How does a small protein hold on to a surface that is part bare backbone, part hydrocarbon and part charge? This site on bacterial pyrimidine/purine nucleoside phosphorylase is built mostly of β-strands, with aromatic and aliphatic side chains lying among acidic and basic ones. A binder must cover nonpolar surface while replacing the hydrogen bonds that polar groups would otherwise make to water. All structures and outcomes here are computed predictions, not measurements.

The target sequence is: MTYISPSQFANVSVTCKANLYFDGRVVSHSLTFADGSRKTLGLIYPGSYRFNTEAAEKMEIISGSCRVRIGGQEKWIGFAAGTWFEVPGNSSFEIAVEEGITEYVCSFV

The starting minibinder, of 91 residues, is: SRRTHLSLSEAEEVAEEAAELIREQLNIDPDDLSAYAKIEDGRAVFTFEDADGEPLYSYELMKDGILMNLIQGESQADNLRVHDIVDDLIQ

Backbone model:
């Protein structure tokens, strides 16, 4: 069993308007699935960014790599494509991309 | 200071030491976890496999630290513990 999303999602609704963060350096589109659940597909350009969470989130890295520091922790941890991390609700994380574009799938719990 | 380059023999030592600590801290029987290392494109790669030889965790040593290349574990707490074991050995 793996925690990695398939290479394609079928039969989803895509919200055409992008979610833009940090002057467009982080960009995502929301997906709504038939069961009403939601995910986002996103791109992260080089830079360092801080996000707050309301719901818990699972971040799957699809392409590229990043370093992440989850709120309340002191270490930065590197994640390459094919790996994932979770962030509790009502928390935060910092995510840094040194070069290239990192692609992700975010799921909400 | 962080080590950024390892010879193959050094990487194999790290993999074996990490495997012992992982088995201890996650209560894994010795036969249920194996480890090996290789050098790919000048960088050490450490891999930890289950009893069936399926990769559970893999790490690549980069100039700014280790990078997780594969996670098959479902527990983030366990996954982070494995990461810290490997990371501490290459400090």
């Amino acid at each position: 069993m793996t925690y990695i999303s398939p290479s394609q999602f079928a039969n989803v609704s895509v919200t055409c308007k992008a979610n833009l963060y940090f002057d467009g350096r982080v960009v995502s589109h929301s997906l709504t699935f038939a069961d009403g659940s939601r995910k986002t597909l996103g791109l992260i350009y080089p830079g360092s960014y801080r996000f707050n969470t309301e719901a818990a989130e699972k971040m799957e890295i699809i392409s590229g790599s990043c370093r992440v520091r989850i709120g309340g922790q002191e270490k930065w941890i590197g994640f390459a494509a094919g790996t994932w991390f979770e962030v509790p609700g009502n928390s935060s994380f910092e995510i840094a991309v040194e070069e290239g574009i990192t692609e992700y799938v975010c799921s909400f719990v | 200071s962080r080590r950024t380059h390892l010879s193959l023999s050094e990487a194999e030592e790290v993999a074996e030491e990490a495997a012992e600590l992982i088995r201890e801290q996650l209560n894994i029987d010795p036969d249920d976890l194996s480890a090996y290392a290789k050098i790919e494109d000048g960088r050490a790669v450490f891999t930890f496999e289950d009893a069936d030889g399926e990769p559970l965790y893999s790490y690549e040593l980069m100039k700014d630290g280790i990078l997780m290349n594969l996670i098959q574990g479902e527990s983030q707490a366990d996954n982070l513990r494995v990461h810290d074991i490997v990371d501490d050995l290459i400090q």

The binder lays its fourth strand along the target's backbone and brings its second helix alongside. Each trial alters the current lead, initially this starting design, and is judged against it.

Trial 1 puts proline in place of Glu74, a loop residue resting on target Met1 and Tyr3, and arginine in place of Asp87, which forms a salt bridge from the second helix to target Lys75. The pair is likely a large setback. No reliable complex emerges. Proline may constrain the loop, and arginine may repel the lysine, but the two effects cannot be separated.

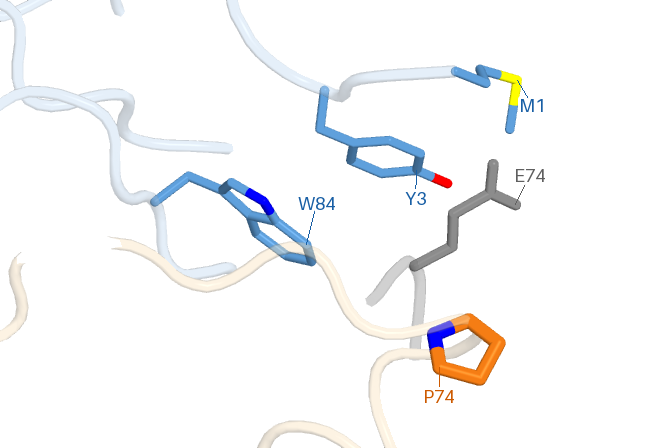
Proline in place of Glu74, overlaid on the lead's pose near target Met1, Tyr3 and Trp84, with the old side chain gray, the new one orange and target residues blue. In every panel, a dashed line is a polar contact in that particular model; a bond that most other predictions lack is treated as absent in the text.

Trial 2 changes the fourth strand: glutamine in place of Leu67, which lies against target Ser65, Gly78, Phe79 and Ala80, and isoleucine in place of Asn69, which grazes target Ala80, Ala81 and Thr83. The variant's predicted grip is far looser than before. Its placement is uncertain, but a polar amide may be a poor substitute for leucine's hydrocarbon.

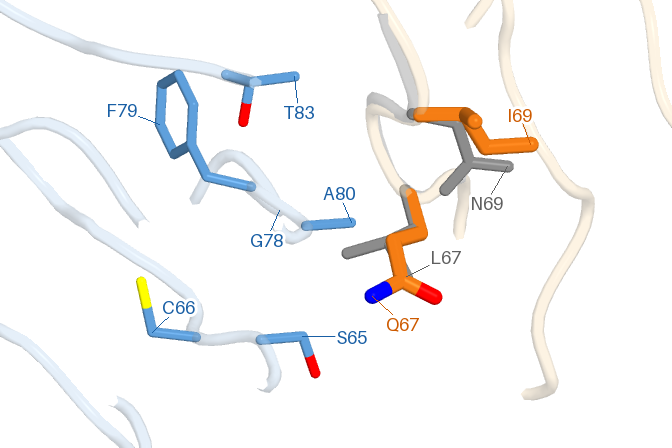
Glutamine in place of Leu67 and isoleucine in place of Asn69, overlaid on the lead's pose near target Phe79 and Ala80.

Trial 3 tests tryptophan in place of Asp64, a loop residue paired with target Arg67 and close to target Glu98. With it comes lysine in place of Gln76, which reaches from the second helix to target Trp84 and Glu86, hydrogen-bonding to the latter's backbone. If these changes are made, binding is likely to be much poorer. The new contacts cannot be assigned, though losing either polar link could be responsible.

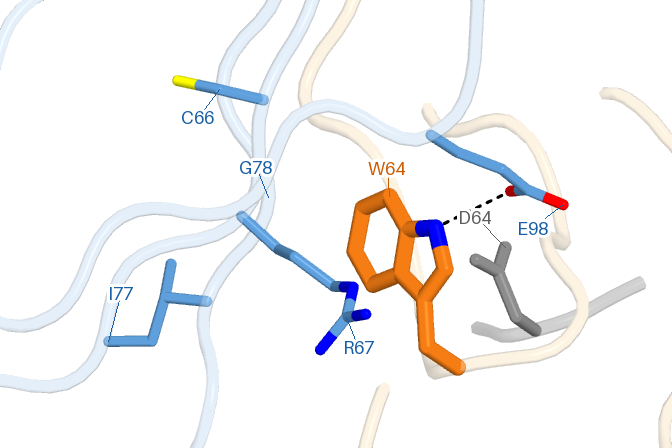
Tryptophan in place of Asp64, near target Arg67 and Glu98.

Trial 4 combines serine in place of Gly65, a fourth-strand residue that brushes target Arg67, with asparagine in place of Gln76, the partner of target Trp84 and Glu86. The changes severely compromise predicted affinity, leaving no trustworthy structure. Asparagine keeps the amide but is one methylene shorter, so it may fail to reach the target's backbone.

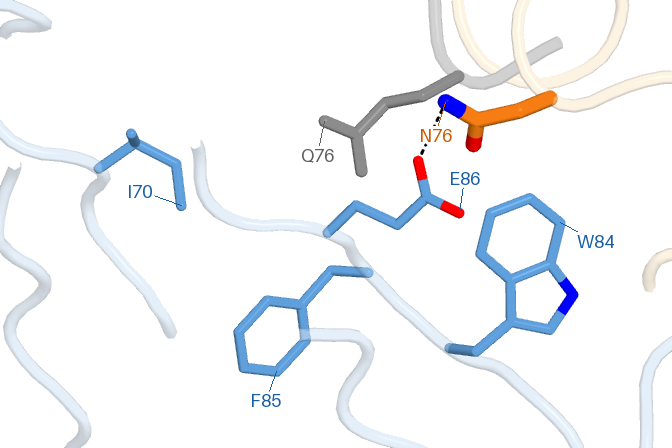
Asparagine in place of Gln76, near target Trp84, Phe85 and Glu86.

Trial 5 introduces glutamate in place of Gly65, beside target Arg67, and serine in place of Leu80, a second-helix residue in light contact with target Gln73 and Ile77. Carrying both, the binder is expected to attach far less firmly. No definite arrangement is found, and the sparse original contacts explain little. Perhaps position 65 lacks room for a side chain, or serine weakens the helix.

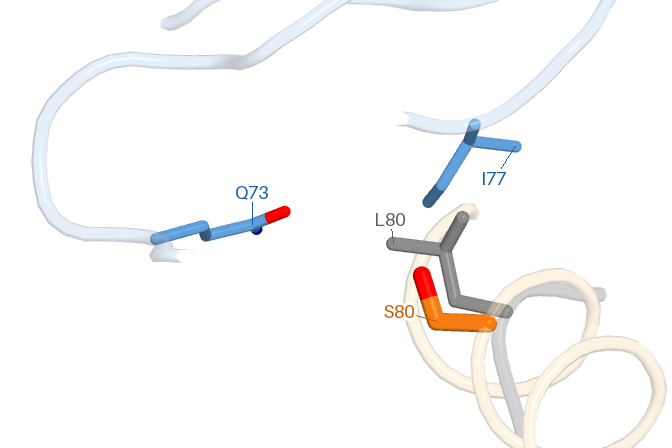
Serine in place of Leu80, overlaid on the lead's pose near target Gln73 and Ile77.

Trial 6 shortens two side chains, with aspartate in place of Glu74, against target Met1 and Tyr3, and asparagine in place of Gln76, against target Trp84 and Glu86. This is likely a major setback, and the bound geometry is unresolved. Asparagine at 76 is shared with trial 4, which casts suspicion on it without isolating it.

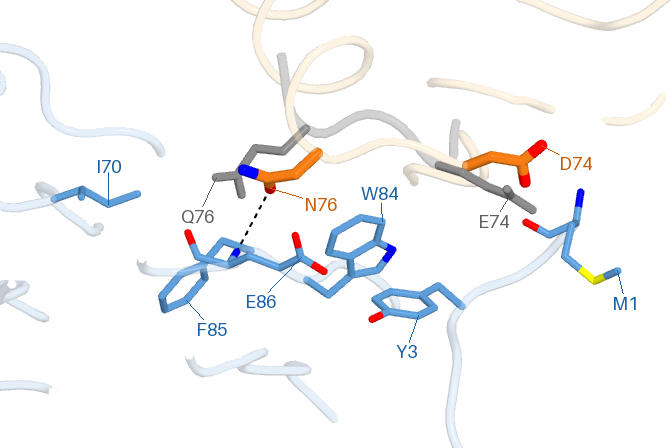
Asparagine in place of Gln76 and aspartate in place of Glu74, near target Tyr3, Trp84 and Glu86.

Trial 7 puts tryptophan in place of Met68, which pairs its backbone with target Gly78 and Ala80 and leans on target Phe79. It adds alanine in place of Asn79, a second-helix residue skimming target Trp84. The modelled grip is looser than before, with no dependable pose. A bulky indole might disturb the strand pairing.

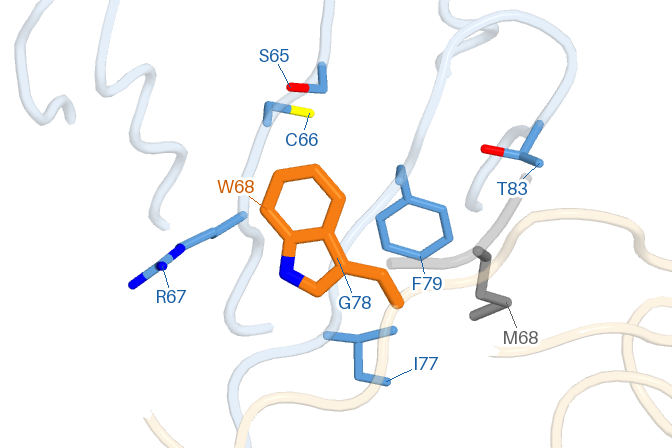
Tryptophan in place of Met68, near target Ile77, Gly78 and Phe79.

Trial 8 uses threonine in place of Ile71, a fourth-strand residue against target Thr83, and isoleucine in place of Glu74, against target Met1 and Tyr3. With these changes, binding is likely to be far poorer. The complex is too uncertain to interpret, although making a packed position polar and a loop position greasy could each carry a cost.

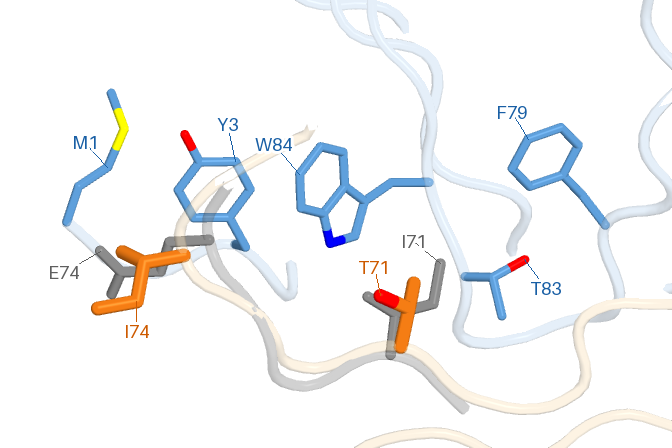
Threonine in place of Ile71 and isoleucine in place of Glu74, near target Met1, Tyr3 and Thr83.

Trial 9 pairs glutamate in place of Asp64, the salt-bridge partner of target Arg67, with methionine in place of Leu67, which covers target Ser65 and Gly78 through Ala80. Predicted affinity is about the same, so neither is kept. Methionine covers the same patch, suggesting that another flexible nonpolar chain will serve. Glutamate touches target Arg67 without the salt bridge, a loss perhaps offset by a new hydrogen bond from the backbone of binder Gly65 to that arginine.

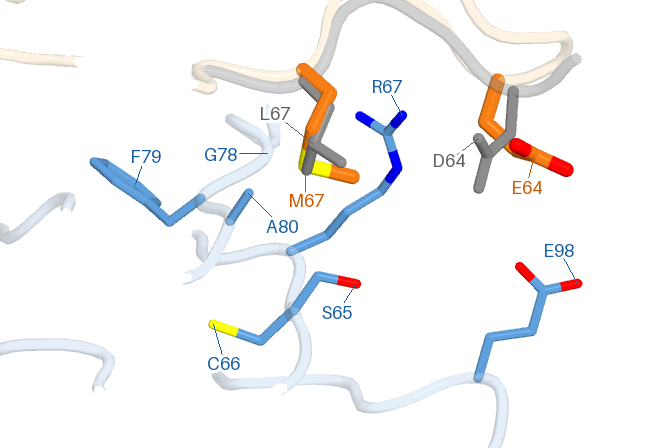
Methionine in place of Leu67 and glutamate in place of Asp64, near target Arg67, Phe79 and Glu98.

Trial 10 brings threonine in place of Asn69, at the fringe of target Ala80, Ala81 and Thr83, and aspartate in place of Glu74, on target Met1 and Tyr3. So altered, the binder is predicted to attach more firmly, and it becomes the current lead. Threonine makes the same faint contacts and aspartate makes no persistent one, so contacts do not explain the gain. Threonine's preference for β-strands may contribute. Since aspartate is acceptable here, the loss in trial 6 points more strongly to position 76.

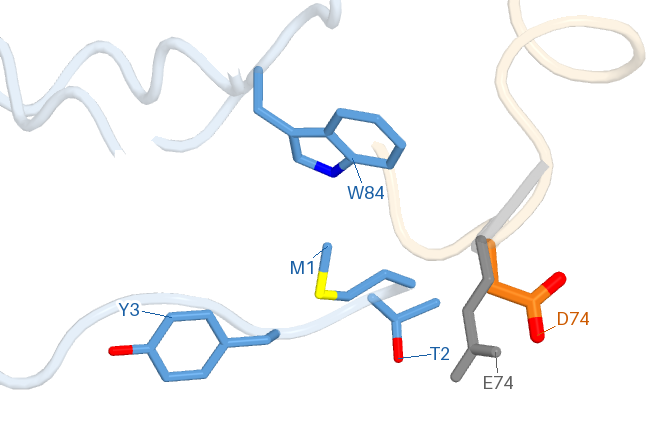
Aspartate in place of Glu74, near target Met1, Thr2 and Tyr3.

Trial 11 tries valine in place of Met68, the strand-pairing residue over target Phe79, and alanine in place of Ile71, on target Thr83. The result is likely a wash, and the lead stands. Valine preserves the backbone bonds to target Gly78 and Ala80, which may explain the tolerance. Alanine only grazes target Trp84, while binder Ile66 loses a backbone hydrogen bond to target Arg67 and binder Leu67 leaves target Ser65.

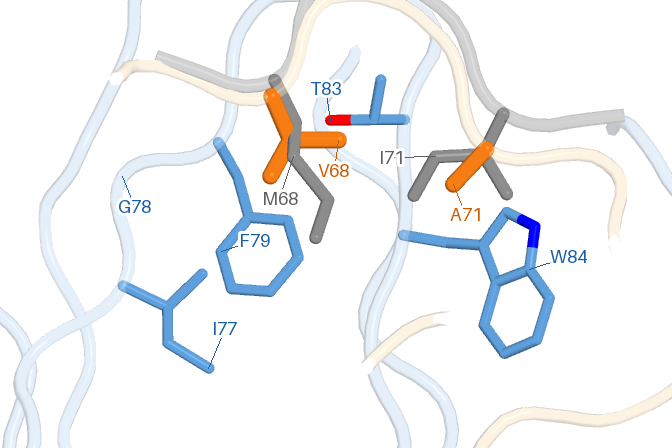
Valine in place of Met68 and alanine in place of Ile71, near target Gly78, Phe79 and Thr83.

Trial 12 sets valine in place of Ile71, on target Thr83, and tyrosine in place of His83, which meets target Ile77 from the second helix. The computed grip is tighter than before, and both changes enter the current lead. Valine touches target Thr83 and Trp84, while tyrosine keeps the Ile77 contact and hydrogen-bonds to the backbone of target Gly78. Binder Met68 also gains target Thr83, as binder Leu67 loses target Phe79. The phenol's longer reach plausibly helps, though valine may share the credit.

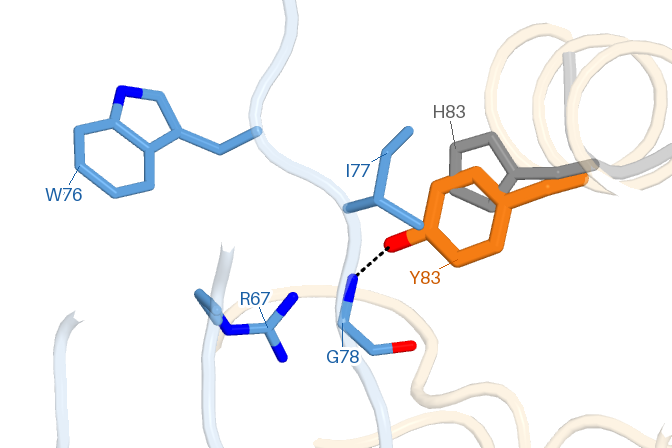
Tyrosine in place of His83, near target Trp76, Ile77 and Gly78.

Trial 13 puts tyrosine in place of Asp74, which in the current lead touches target Tyr3 and makes a backbone hydrogen bond to it, and lysine in place of Tyr83, the partner of target Ile77 and Gly78. If both are made, binding is likely to be much poorer. No credible pose results. Lysine gives up the ring and adds positive charge near target Lys75, and either could hurt, as could extra bulk in the loop.

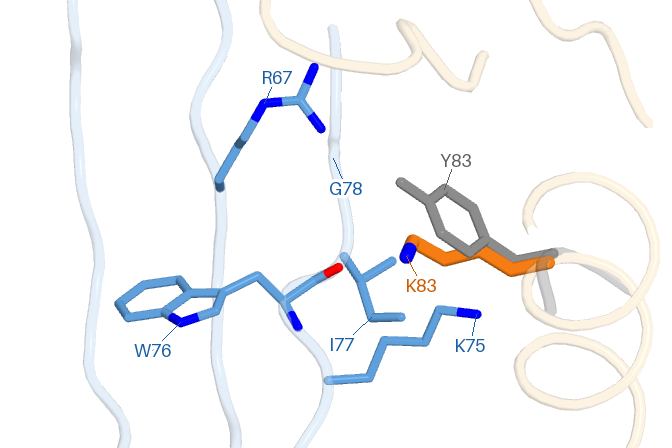
Lysine in place of Tyr83, overlaid on the lead's pose near target Lys75, Ile77 and Gly78.

Trial 14 examines aspartate in place of Gly65, next to target Arg67, and glutamine in place of Thr69, which lightly meets target Ala80, Ala81 and Thr83. The pair sharply reduces predicted affinity, and the binder's position is uncertain. Serine, glutamate and aspartate at 65 have all accompanied large losses, hinting that glycine's small size or flexibility matters more than a possible charge pair.

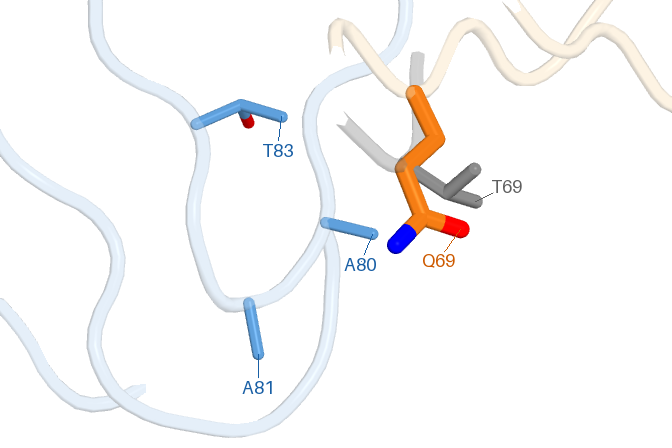
Glutamine in place of Thr69, near target Ala80, Ala81 and Thr83.

Trial 15 installs phenylalanine in place of Gln76, which bonds to the backbone of target Glu86, and tryptophan in place of Asn79, at the edge of target Trp84. Carrying these rings, the binder is expected to attach far less firmly. No clear complex is predicted. Phenylalanine cannot supply glutamine's side-chain hydrogen bond, and two large rings may crowd this face of the helix.

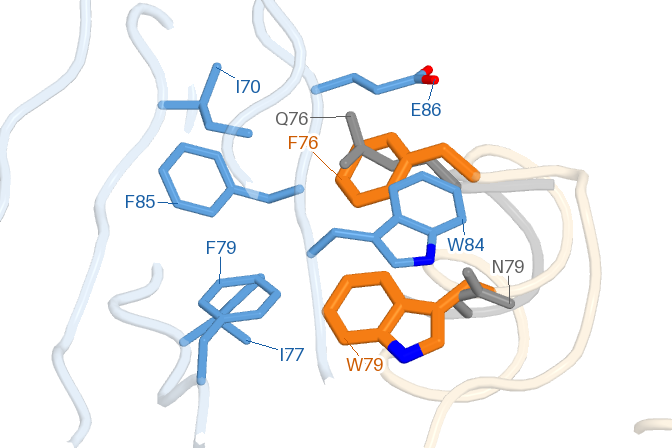
Phenylalanine in place of Gln76 and tryptophan in place of Asn79, near target Trp84 and Glu86.

Trial 16 has serine in place of Glu13, in the first helix, and glutamate in place of Met62, in the third strand. Neither original residue keeps contact with the target. The combination is likely a large improvement and becomes the current lead. Serine stays clear of the target and glutamate only brushes target Arg67, but binder Ile66 trades its backbone bond to that arginine for packing against target Arg67, Trp76 and Ile77.

The fourth strand appears to slip by one residue, with binder Thr69 taking over from Met68 the backbone pairing to target Gly78 and Ala80. Negative charge near the arginine may encourage this arrangement, but neither change is tested alone.

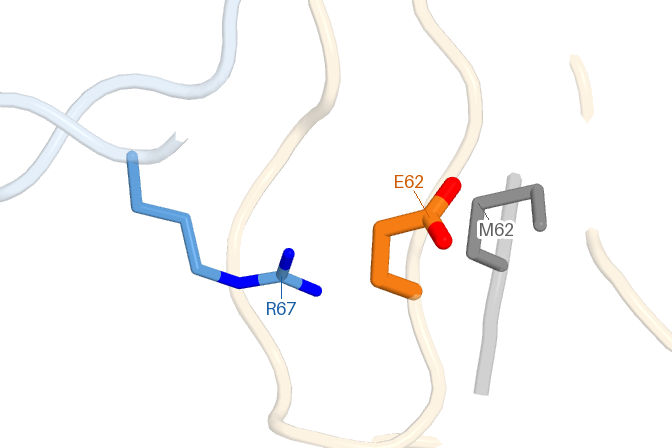
Glutamate in place of Met62, near target Arg67.

Trial 17 puts threonine in place of Ser34, in the first strand, and aspartate in place of Glu54, in a loop, both positions without lasting target contact. The predicted grip is far looser than before, and the lead is unchanged. The new residues also stay off the target, yet binder Asp64 loses its salt bridge and binder Ile66 its packing on target Arg67 and Trp76. Gains elsewhere, including a salt bridge from binder Lys63 to target Glu98, apparently do not compensate. An indirect effect through the binder's fold is plausible.

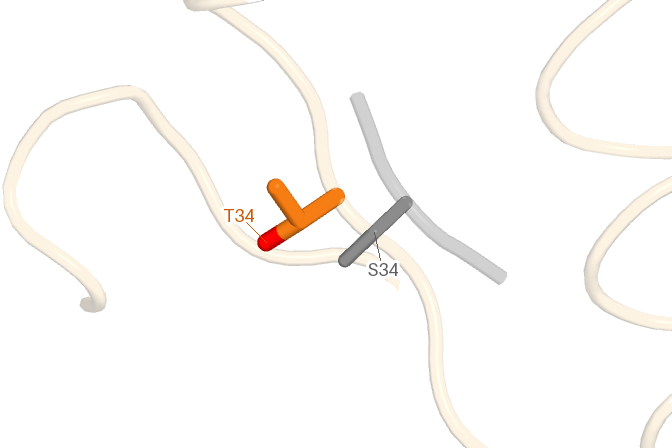
Threonine in place of Ser34, with no target residue close enough to draw.

The best design overall is that of trial 16, which carries Ser13, Glu62, Thr69, Val71, Asp74 and Tyr83. Its interface is modelled with confidence, and it is predicted to bind far better than the start.

Its sequence is: SRRTHLSLSEAESVAEEAAELIREQLNIDPDDLSAYAKIEDGRAVFTFEDADGEPLYSYELEKDGILMTLVQGDSQADNLRVYDIVDDLIQ

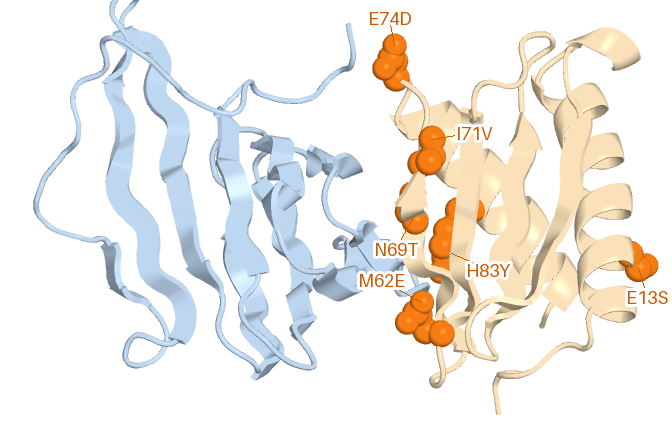
The whole final complex, with the target pale blue, the binder pale orange and side chains that differ from the start as orange spheres.

The predictions favor a binder that pairs a strand with the backbone of target Gly78 and Ala80, here through Leu67 and Thr69. Nonpolar side chains accompany the pairing: binder Ile66 lies on target Arg67, Trp76 and Ile77, and binder Met68 on the patch around target Phe79. Further along, binder Gln72 and Gln76 offer long amides to the backbone of target Trp84 and Glu86, respectively. Binder Tyr83 supplies a ring for target Ile77 and a hydrogen bond, now to the backbone of target Trp76. Carboxylates answer the positive charges, with binder Asp64 meeting target Arg67, and binder Asp84, Asp87 and Asp88 surrounding target Lys75.

Because the changes come in pairs, the cautions are inferences. In the binder, the predictions favor keeping Gly65 and Gln76, and avoiding positive charge at 83 and 87, polar replacements at 67 and 71, and very bulky rings at 64 and 68. They also favor rechecking the whole interface after even a conservative change outside it.